# Designing a minibinder against an IS66 family transposase

The target is an IS66 family transposase from Bacillaceae.

Target sequence: MNQTFGTYLVETFETQARNQILQASVVHFDETGLRSKGKTQWLHTLSTDQVTLQYVHEKRGTEAINEIDLLPKFKGIAVHDCLASYFVYENCEHAVYNAHLLRDLKAVYEQTEQSWTQDMIEILLLAKQQRECQEDPLNPIVVAWMDDTYVDITEKLLNRLSKRQDSVLLFVENSEVPFDNNLAERDLRMAK

Starting binder sequence: QRPIDFRGTSNNPEQRELFREILAGLSLEQLKELLRLMMEGADSDDPEEAYAIFQEAIERVRQ

Backbone model:
Amino acid sequence: MNQTFGTYLVETFETQARNQILQASVVHFDETGLRSKGKTQWLHTLSTDQVTLQYVHEKRGTEAINEIDLLPKFKGIAVHDCLASYFVYENCEHAVYNAHLLRDLKAVYEQTEQSWTQDMIEILLLAKQQRECQEDPLNPIVVAWMDDTYVDITEKLLNRLSKRQDSVLLFVENSEVPFDNNLAERDLRMAK
Amino acid sequence: QRPIDFRGTSNNPEQRELFREILAGLSLEQLKELLRLMMEGADSDDPEEAYAIFQEAIERVRQ
């Protein structure tokens, strides 16, 4: 009875959380690399403001996403970091975290001094401020390492902007889509 | 009357400040439209065409 009851409670809780994800209007998808025994494992996180599910998998891409079996059935707005594997699933709308866009624009500016990147940064930050009514500008985004591919970073950024412009701009059209999840979402979760 | 370079408005500090003054007067919808036009210009194979699109967008939103 205790093990059967405990198993039932765990299964019911996960089933309820999975259903909440599937019925949510906005779900955040993330994957983080973990090192285990010299091999990379991936922690896949699916979250709303009310529920968080995490799955560990040896794969990062569609094999893991299909085995988790939530994104393939999800019909709301998937918010993520522009990983190509997420875009394979067209049954939902896609929004991207603009913190990564800001970081990439800054990196291009620092390498090339192309003023359009500063123009875009300033427009994006002001749009975010107006939508969210924040008094303080966004914190500077910590520049992640920029690898040995500096030379082609402009082309990669332009291709991403060209290909994904609707996903970049969705935060303007839908107040449920965050501009940048890192600080506001973490502060809310940590305050709980 | 000096046209604004597509590589952006300018790295000149005085021009950056003027640009920020223009942006401060824009609505969220105007900022969205400006971003959309910049992204459309980024899709262009022709830098001069992309420059013209961005410059026109700036002038349109200033009205």

Every structure and binding outcome here is computed rather than measured.

## The binder's first loop and its helices

N11Y alters a loop of the starting binder, which has no reliable placement on the target and so no assignable contacts. Does this variant represent an improvement in predicted binding?

Result: No, a regression. The placement remains uncertain, so contacts cannot explain the decline. The starting design stays as the template, the best design so far, on which each new variant is built.

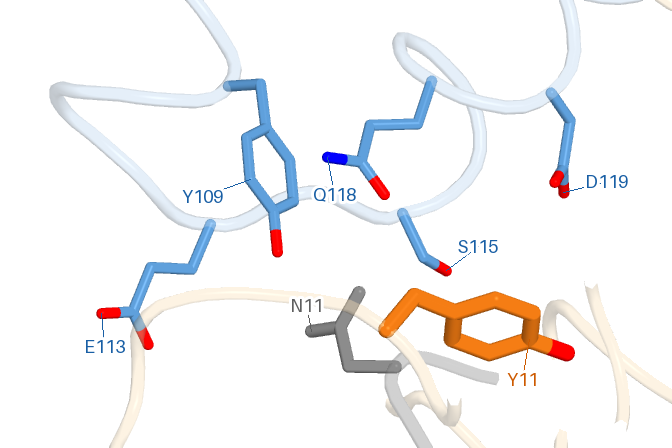
N11Y is shown with target Y109, E113, S115, Q118 and D119, with the old side chain gray, the new one orange and target residues blue. The close-ups each come from a single predicted structure, whose polar contacts are dashed; the text goes by what most predictions agree on, which may be fewer bonds.

R16D/R20H/K32I replaces basic residues in binder helices 1 and 2, none with a known partner. Would dropping it from the panel mean missing a better predicted binder?

Result: No, predicted binding declines. The variant sheds positive charge, but without a dependable pose the cause is unclear.

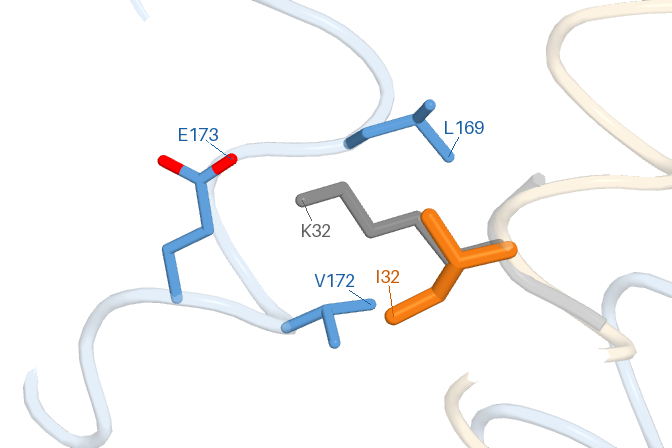
K32I is shown with target L169, V172 and E173.

A24N/E40S/F54Y makes a substitution in each helix of the still unplaced binder. Is it worth pursuing for binding?

Result: Yes, it is predicted to bind better and becomes the template. The binder now settles against the target's helices. Its S40 hydrogen-bonds to target Q165, N24 grazes target L126, and Y54 has no consistent partner. Removing a negative charge near target D166 may help, but the substitutions were not tested separately.

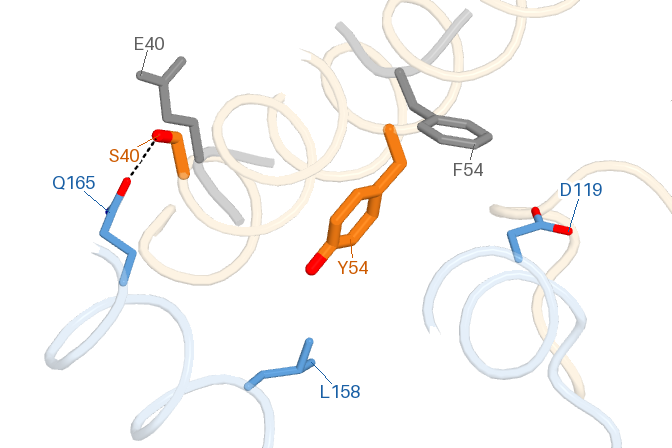
F54Y and E40S are shown with target D119, L158 and Q165.

R20Q/M39F alters binder R20, which packs against target E122 and forms a salt bridge with it, and binder M39, which nestles among target M120, L161, Q165, V168 and L169. Would this be a stronger or a weaker candidate?

Result: Far weaker, by prediction, and the pose becomes unreliable. Glutamine cannot keep the charge pair, and a rigid phenyl ring may not fit where flexible methionine does. Either could be responsible.

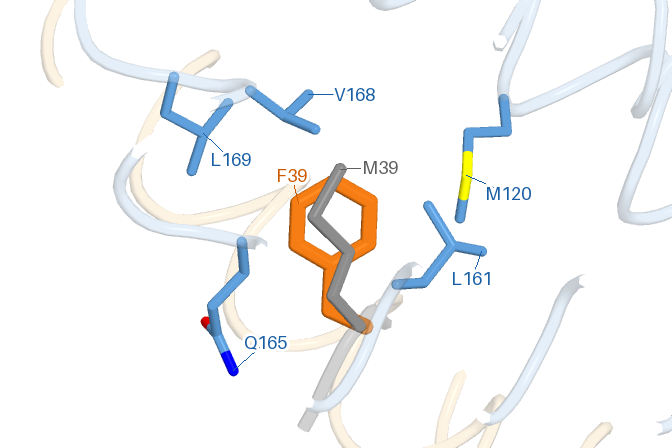
M39F is shown with target M120, L161, Q165, V168 and L169.

In the binder's first loop, G8 hydrogen-bonds through its backbone to target S115. Is G8N likely to strengthen binding?

Result: No, it is expected to weaken it, and the binder loses its clear placement. Glycine may allow a backbone turn or a close approach that asparagine hinders.

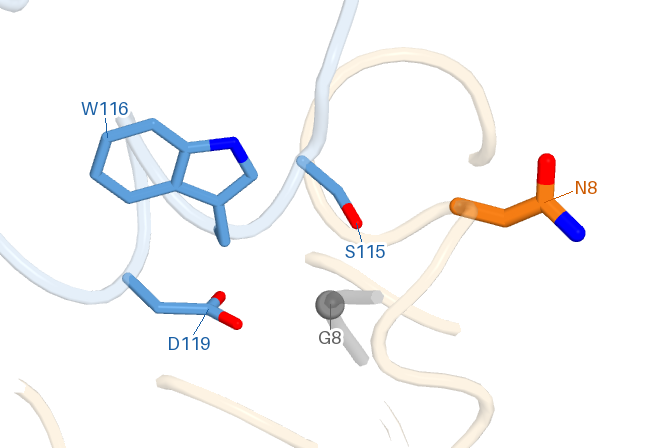
G8N is shown with target S115, W116 and D119, with the variant laid onto the earlier design's pose.

Binder K32, in helix 2, lies against target L169 and V172 and pairs with target E173, while the binder's loop residue S44 has no regular partner. Say we introduce K32G/S44T: gain, loss, or no real change?

Result: A predicted gain, and both substitutions join the template. G32 only brushes target L169 and V172, T44 remains unengaged, and binder L28 now packs against target Q130. The salt bridge appears dispensable. Removing lysine may let helix 2 settle differently, though S44T could also contribute.

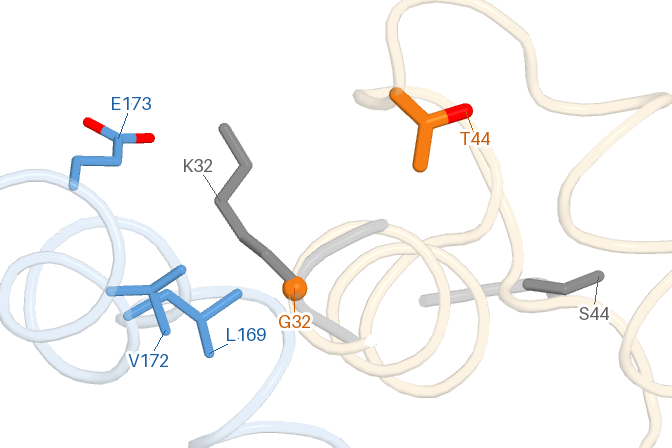
K32G and S44T are shown with target L169, V172 and E173.

## Charged and nonpolar patches on the target

R16A/R20L replaces two arginines in binder helix 1. R16 rests against target Q118 and forms salt bridges with D119 and E122, while R20 packs and pairs with target E122. Does this variant improve predicted binding?

Result: No, it is a large regression, with no trustworthy pose. Alanine and leucine cannot complement the target's acidic patch, which suggests that at least one of these positive charges matters.

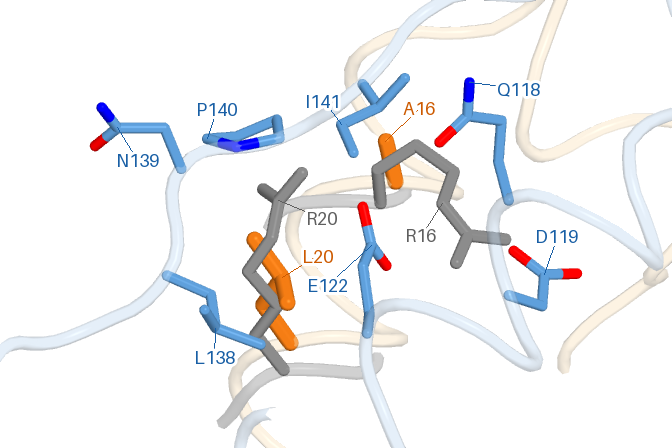
R20L and R16A are shown with target residues including Q118, D119 and E122.

M39Q changes the binder's helix 2 methionine that touches target M120, L161, Q165, V168 and L169. Would leaving it out mean missing a better binder?

Result: No, predicted binding falls steeply, and the placement becomes uncertain. Glutamine is about as long as methionine but polar, so this mostly hydrophobic pocket probably needs a nonpolar occupant.

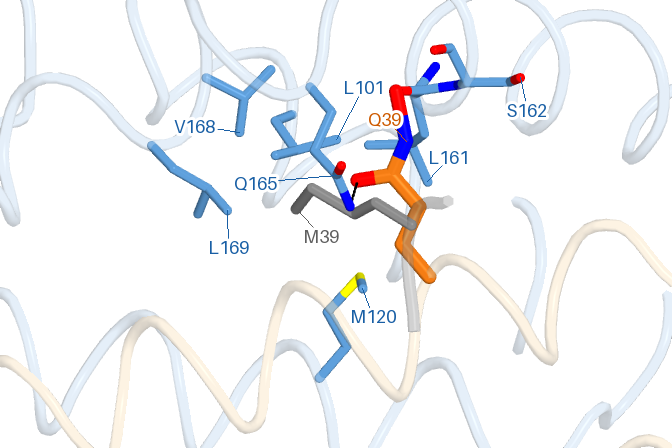
M39Q is shown with target residues including M120, L161, Q165, V168 and L169.

A50, in binder helix 3, makes no lasting contact with the target. Is A50I worth pursuing?

Result: Yes, modelled binding improves, and A50I enters the template. I50 reaches target W116 and L158, probably burying nonpolar surface that alanine leaves open. Elsewhere, binder F6, S10 and F19 gain packing against target D119, S115 and E122, respectively. Binder T9 loses a backbone hydrogen bond to target D119, and binder N11 releases target Y109 and E113.

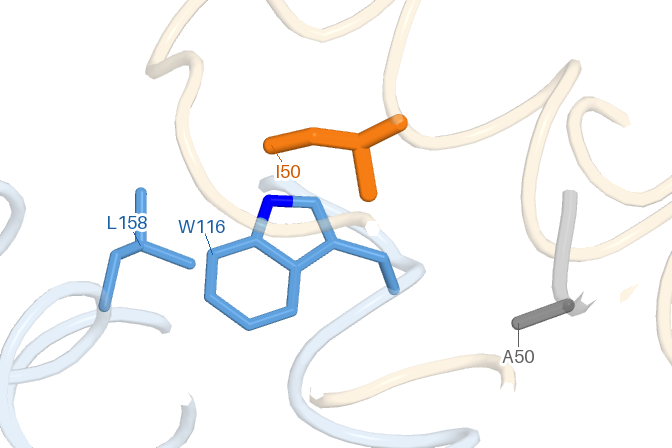
A50I is shown with target W116 and L158, with the old binder laid onto the new pose.

Binder M38, in helix 2, sits against target M120 and I123, whereas I58, in helix 3, has no stable target contact. Would M38I/I58L be a stronger or a weaker candidate?

Result: Much weaker, the prediction suggests. I38 keeps target M120 but loses I123, and L58 stays unengaged. The pose shifts: binder F6, S10 and P47 lose packing, while N11, R16 and R20 gain contacts. Shorter, branched isoleucine may lack methionine's reach, although an effect of I58L cannot be excluded.

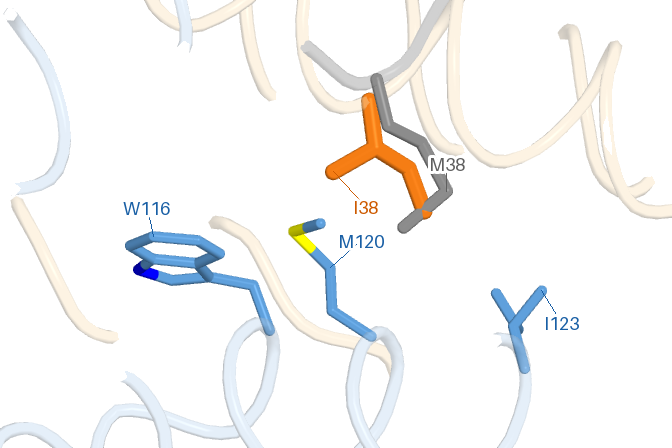
M38I is shown with target W116, M120 and I123.

## The binder's loops and neighboring helix faces

T9E/A42L alters two binder loops. T9 packs against target D119 and hydrogen-bonds to it, while A42 just reaches target L158. Is this variant likely to strengthen binding?

Result: No, it is predicted to weaken it greatly. E9 has no steady partner, plausibly because target D119 repels it. L42 packs against target W116, L158 and L161, and binder R16 and Y54 gain contacts, so added contacts do not guarantee a better design.

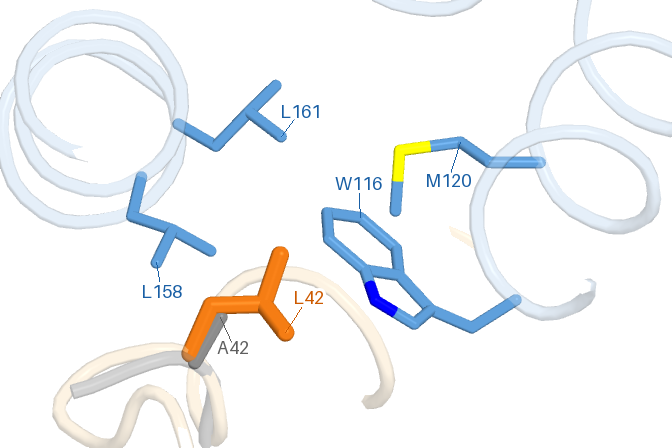
A42L is shown with target W116, M120, L158 and L161.

Binder R20 forms a salt bridge with target E122, while binder N24 and A42 lightly touch target L126 and L158, respectively. Say we introduce R20A/N24T/A42I: gain, loss, or no real change?

Result: A large predicted loss. A20 loses the salt bridge, T24 still skims target L126, I42 meets target W116 and L158, and binder Y54 engages target W116 and D119. The missing charge pair is a plausible cause, as is bulk at position 42, a feature shared with the previous variant.

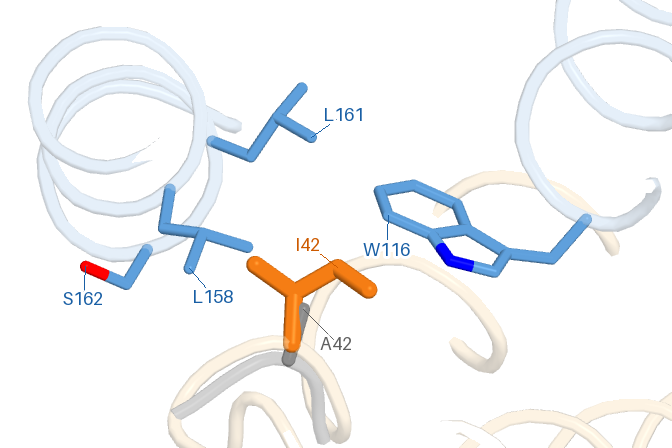
A42I is shown with target W116, L158, L161 and S162.

L34, in binder helix 2, leans on target I123. Does L34M represent an improvement in predicted binding?

Result: No, a large regression. M34 still touches target I123, but binder L31 loses target Q130, while binder R16, R20 and L23 gain contacts at the acidic patch. These changes do not readily explain so large a decline. Leucine's shape may support the helix packing better.

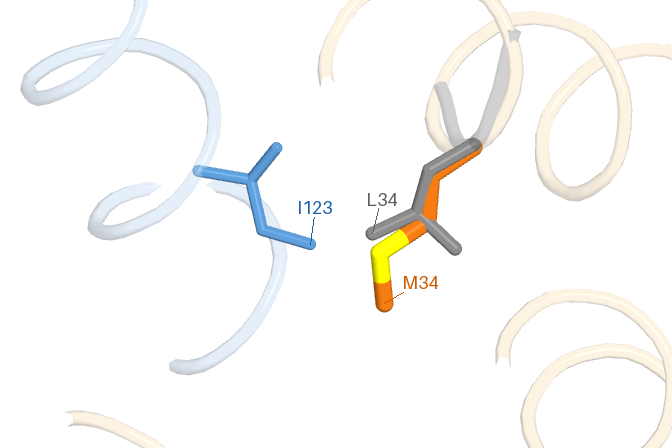
L34M is shown with target I123.

S10V/F19L/D45E alters binder S10, which touches target S115; F19, which spans target D119, E122 and I123 from helix 1; and D45, which grazes target T154 and L158. Would discarding this variant mean missing a better binder?

Result: No, computed binding drops sharply. V10 keeps target S115 and E45 packs against target L158, but L19 only brushes target D119. Binder A42 gains target L161, and binder T9 loses its hydrogen bond to target D119. Losing the broad aromatic surface is a reasonable suspect, though it is not isolated.

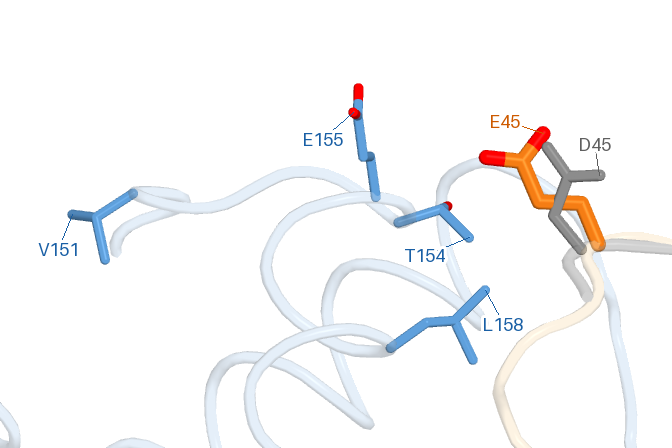
D45E is shown with target V151, T154, E155 and L158.

L26, in the loop between binder helices 1 and 2, makes a backbone hydrogen bond to target Q130. Is L26F worth pursuing?

Result: Not for binding, which is predicted to stay about the same, so the template keeps leucine. F26 makes the same hydrogen bond, and a backbone contact probably depends little on the side chain.

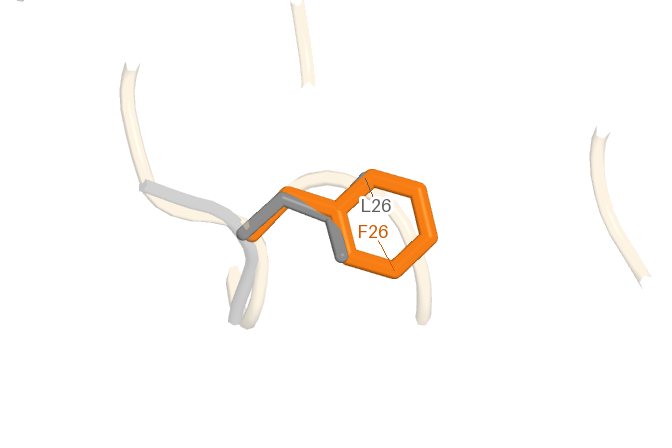
L26F is shown with no target residue close enough to be drawn.

T9E, on its own, replaces the binder threonine that packs against and hydrogen-bonds to target D119. Would this be a stronger or a weaker candidate?

Result: Weaker, by prediction. E9 holds no lasting contact and binder F19 loses target E122, although binder R16 gains a salt bridge with target D119. Swapping a hydrogen-bond donor for a negative charge beside aspartate probably explains the loss. T9E/A42L fares worse still, suggesting that A42L adds a cost in that pairing.

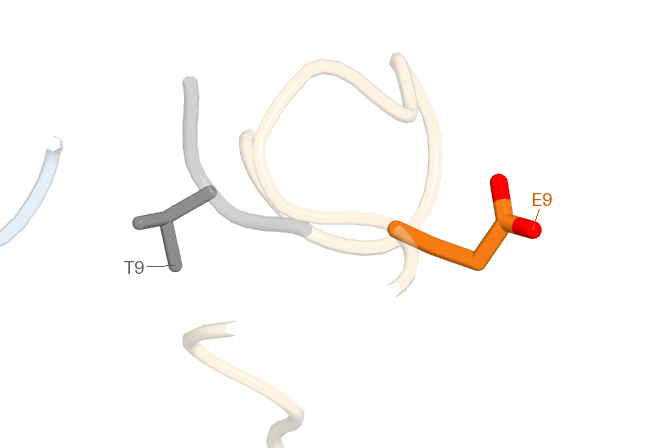
T9E is shown with the old binder laid onto the new pose and no target residue near enough to be drawn.

F19Y/L28E/L34I alters binder F19, which covers target D119, E122 and I123, and L34, which also meets I123. Binder L28, in helix 2, lies among target A127, Q130, R131 and V172, with a backbone hydrogen bond to Q130. Is this variant likely to strengthen binding?

Result: No, predicted binding is far weaker, and no reliable pose remains. Placing glutamate against nonpolar target A127 and V172 may be costly, but the added hydroxyl at position 19 or the altered branching at 34 could also matter.

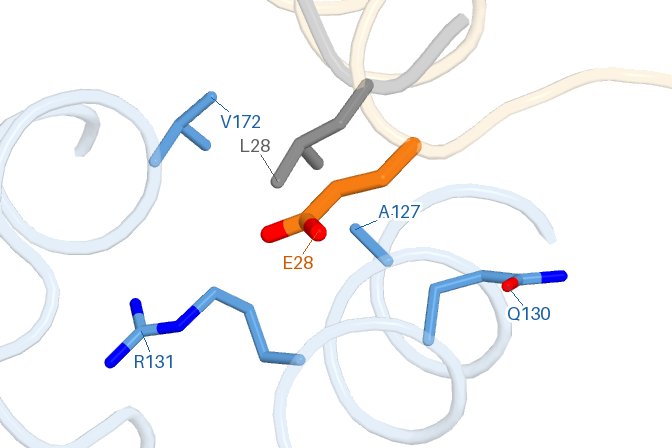
L28E is shown with target A127, Q130, R131 and V172.

## The whole interface

The best design carries A24N/K32G/E40S/S44T/A50I/F54Y. It is predicted to bind far better than the start, with a confidently modelled interface.

Final binder sequence: QRPIDFRGTSNNPEQRELFREILNGLSLEQLGELLRLMMSGADTDDPEEIYAIYQEAIERVRQ

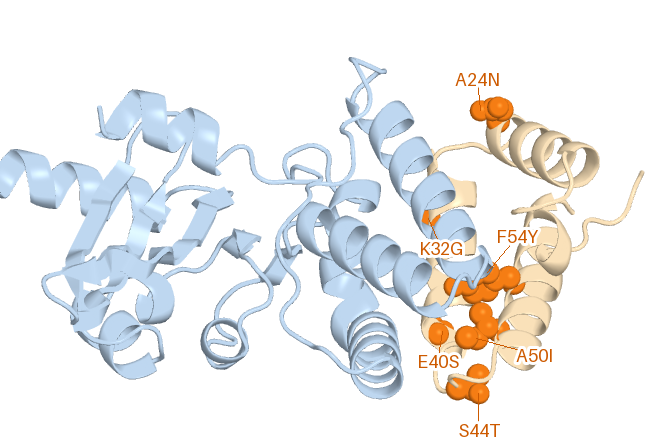
The final complex is shown with the target pale blue, the binder pale orange and the side chains that differ from the start as orange spheres.

The predictions favor a nonpolar face on binder helix 2, where L28, L31, L34, L35, M38 and M39 cover a target surface including M120, I123, A127, L161 and L169. Single substitutions support leucine at 34 and methionine at 39, as well as isoleucine at 50 against target W116 and L158. Binder Y51 and Y54 add aromatic packing on target W116, while binder F19 and L23 cover target I123.

Around this core, the favored design has complementary polar groups. Binder T9 hydrogen-bonds to target D119 and S40 to target Q165, while binder R20 pairs with target E122 and R36 with target D166 and E173. Glycine is preferred to asparagine at binder position 8, and position 26 accepts leucine or phenylalanine.

The predictions argue against glutamate at binder position 9, glutamine at 39 and even a conservative methionine at 34. With less certainty, because the substitutions come in combinations, they also disfavor removing R20, shrinking F19, placing an acid at 28, branching at 38 and adding bulk at 42.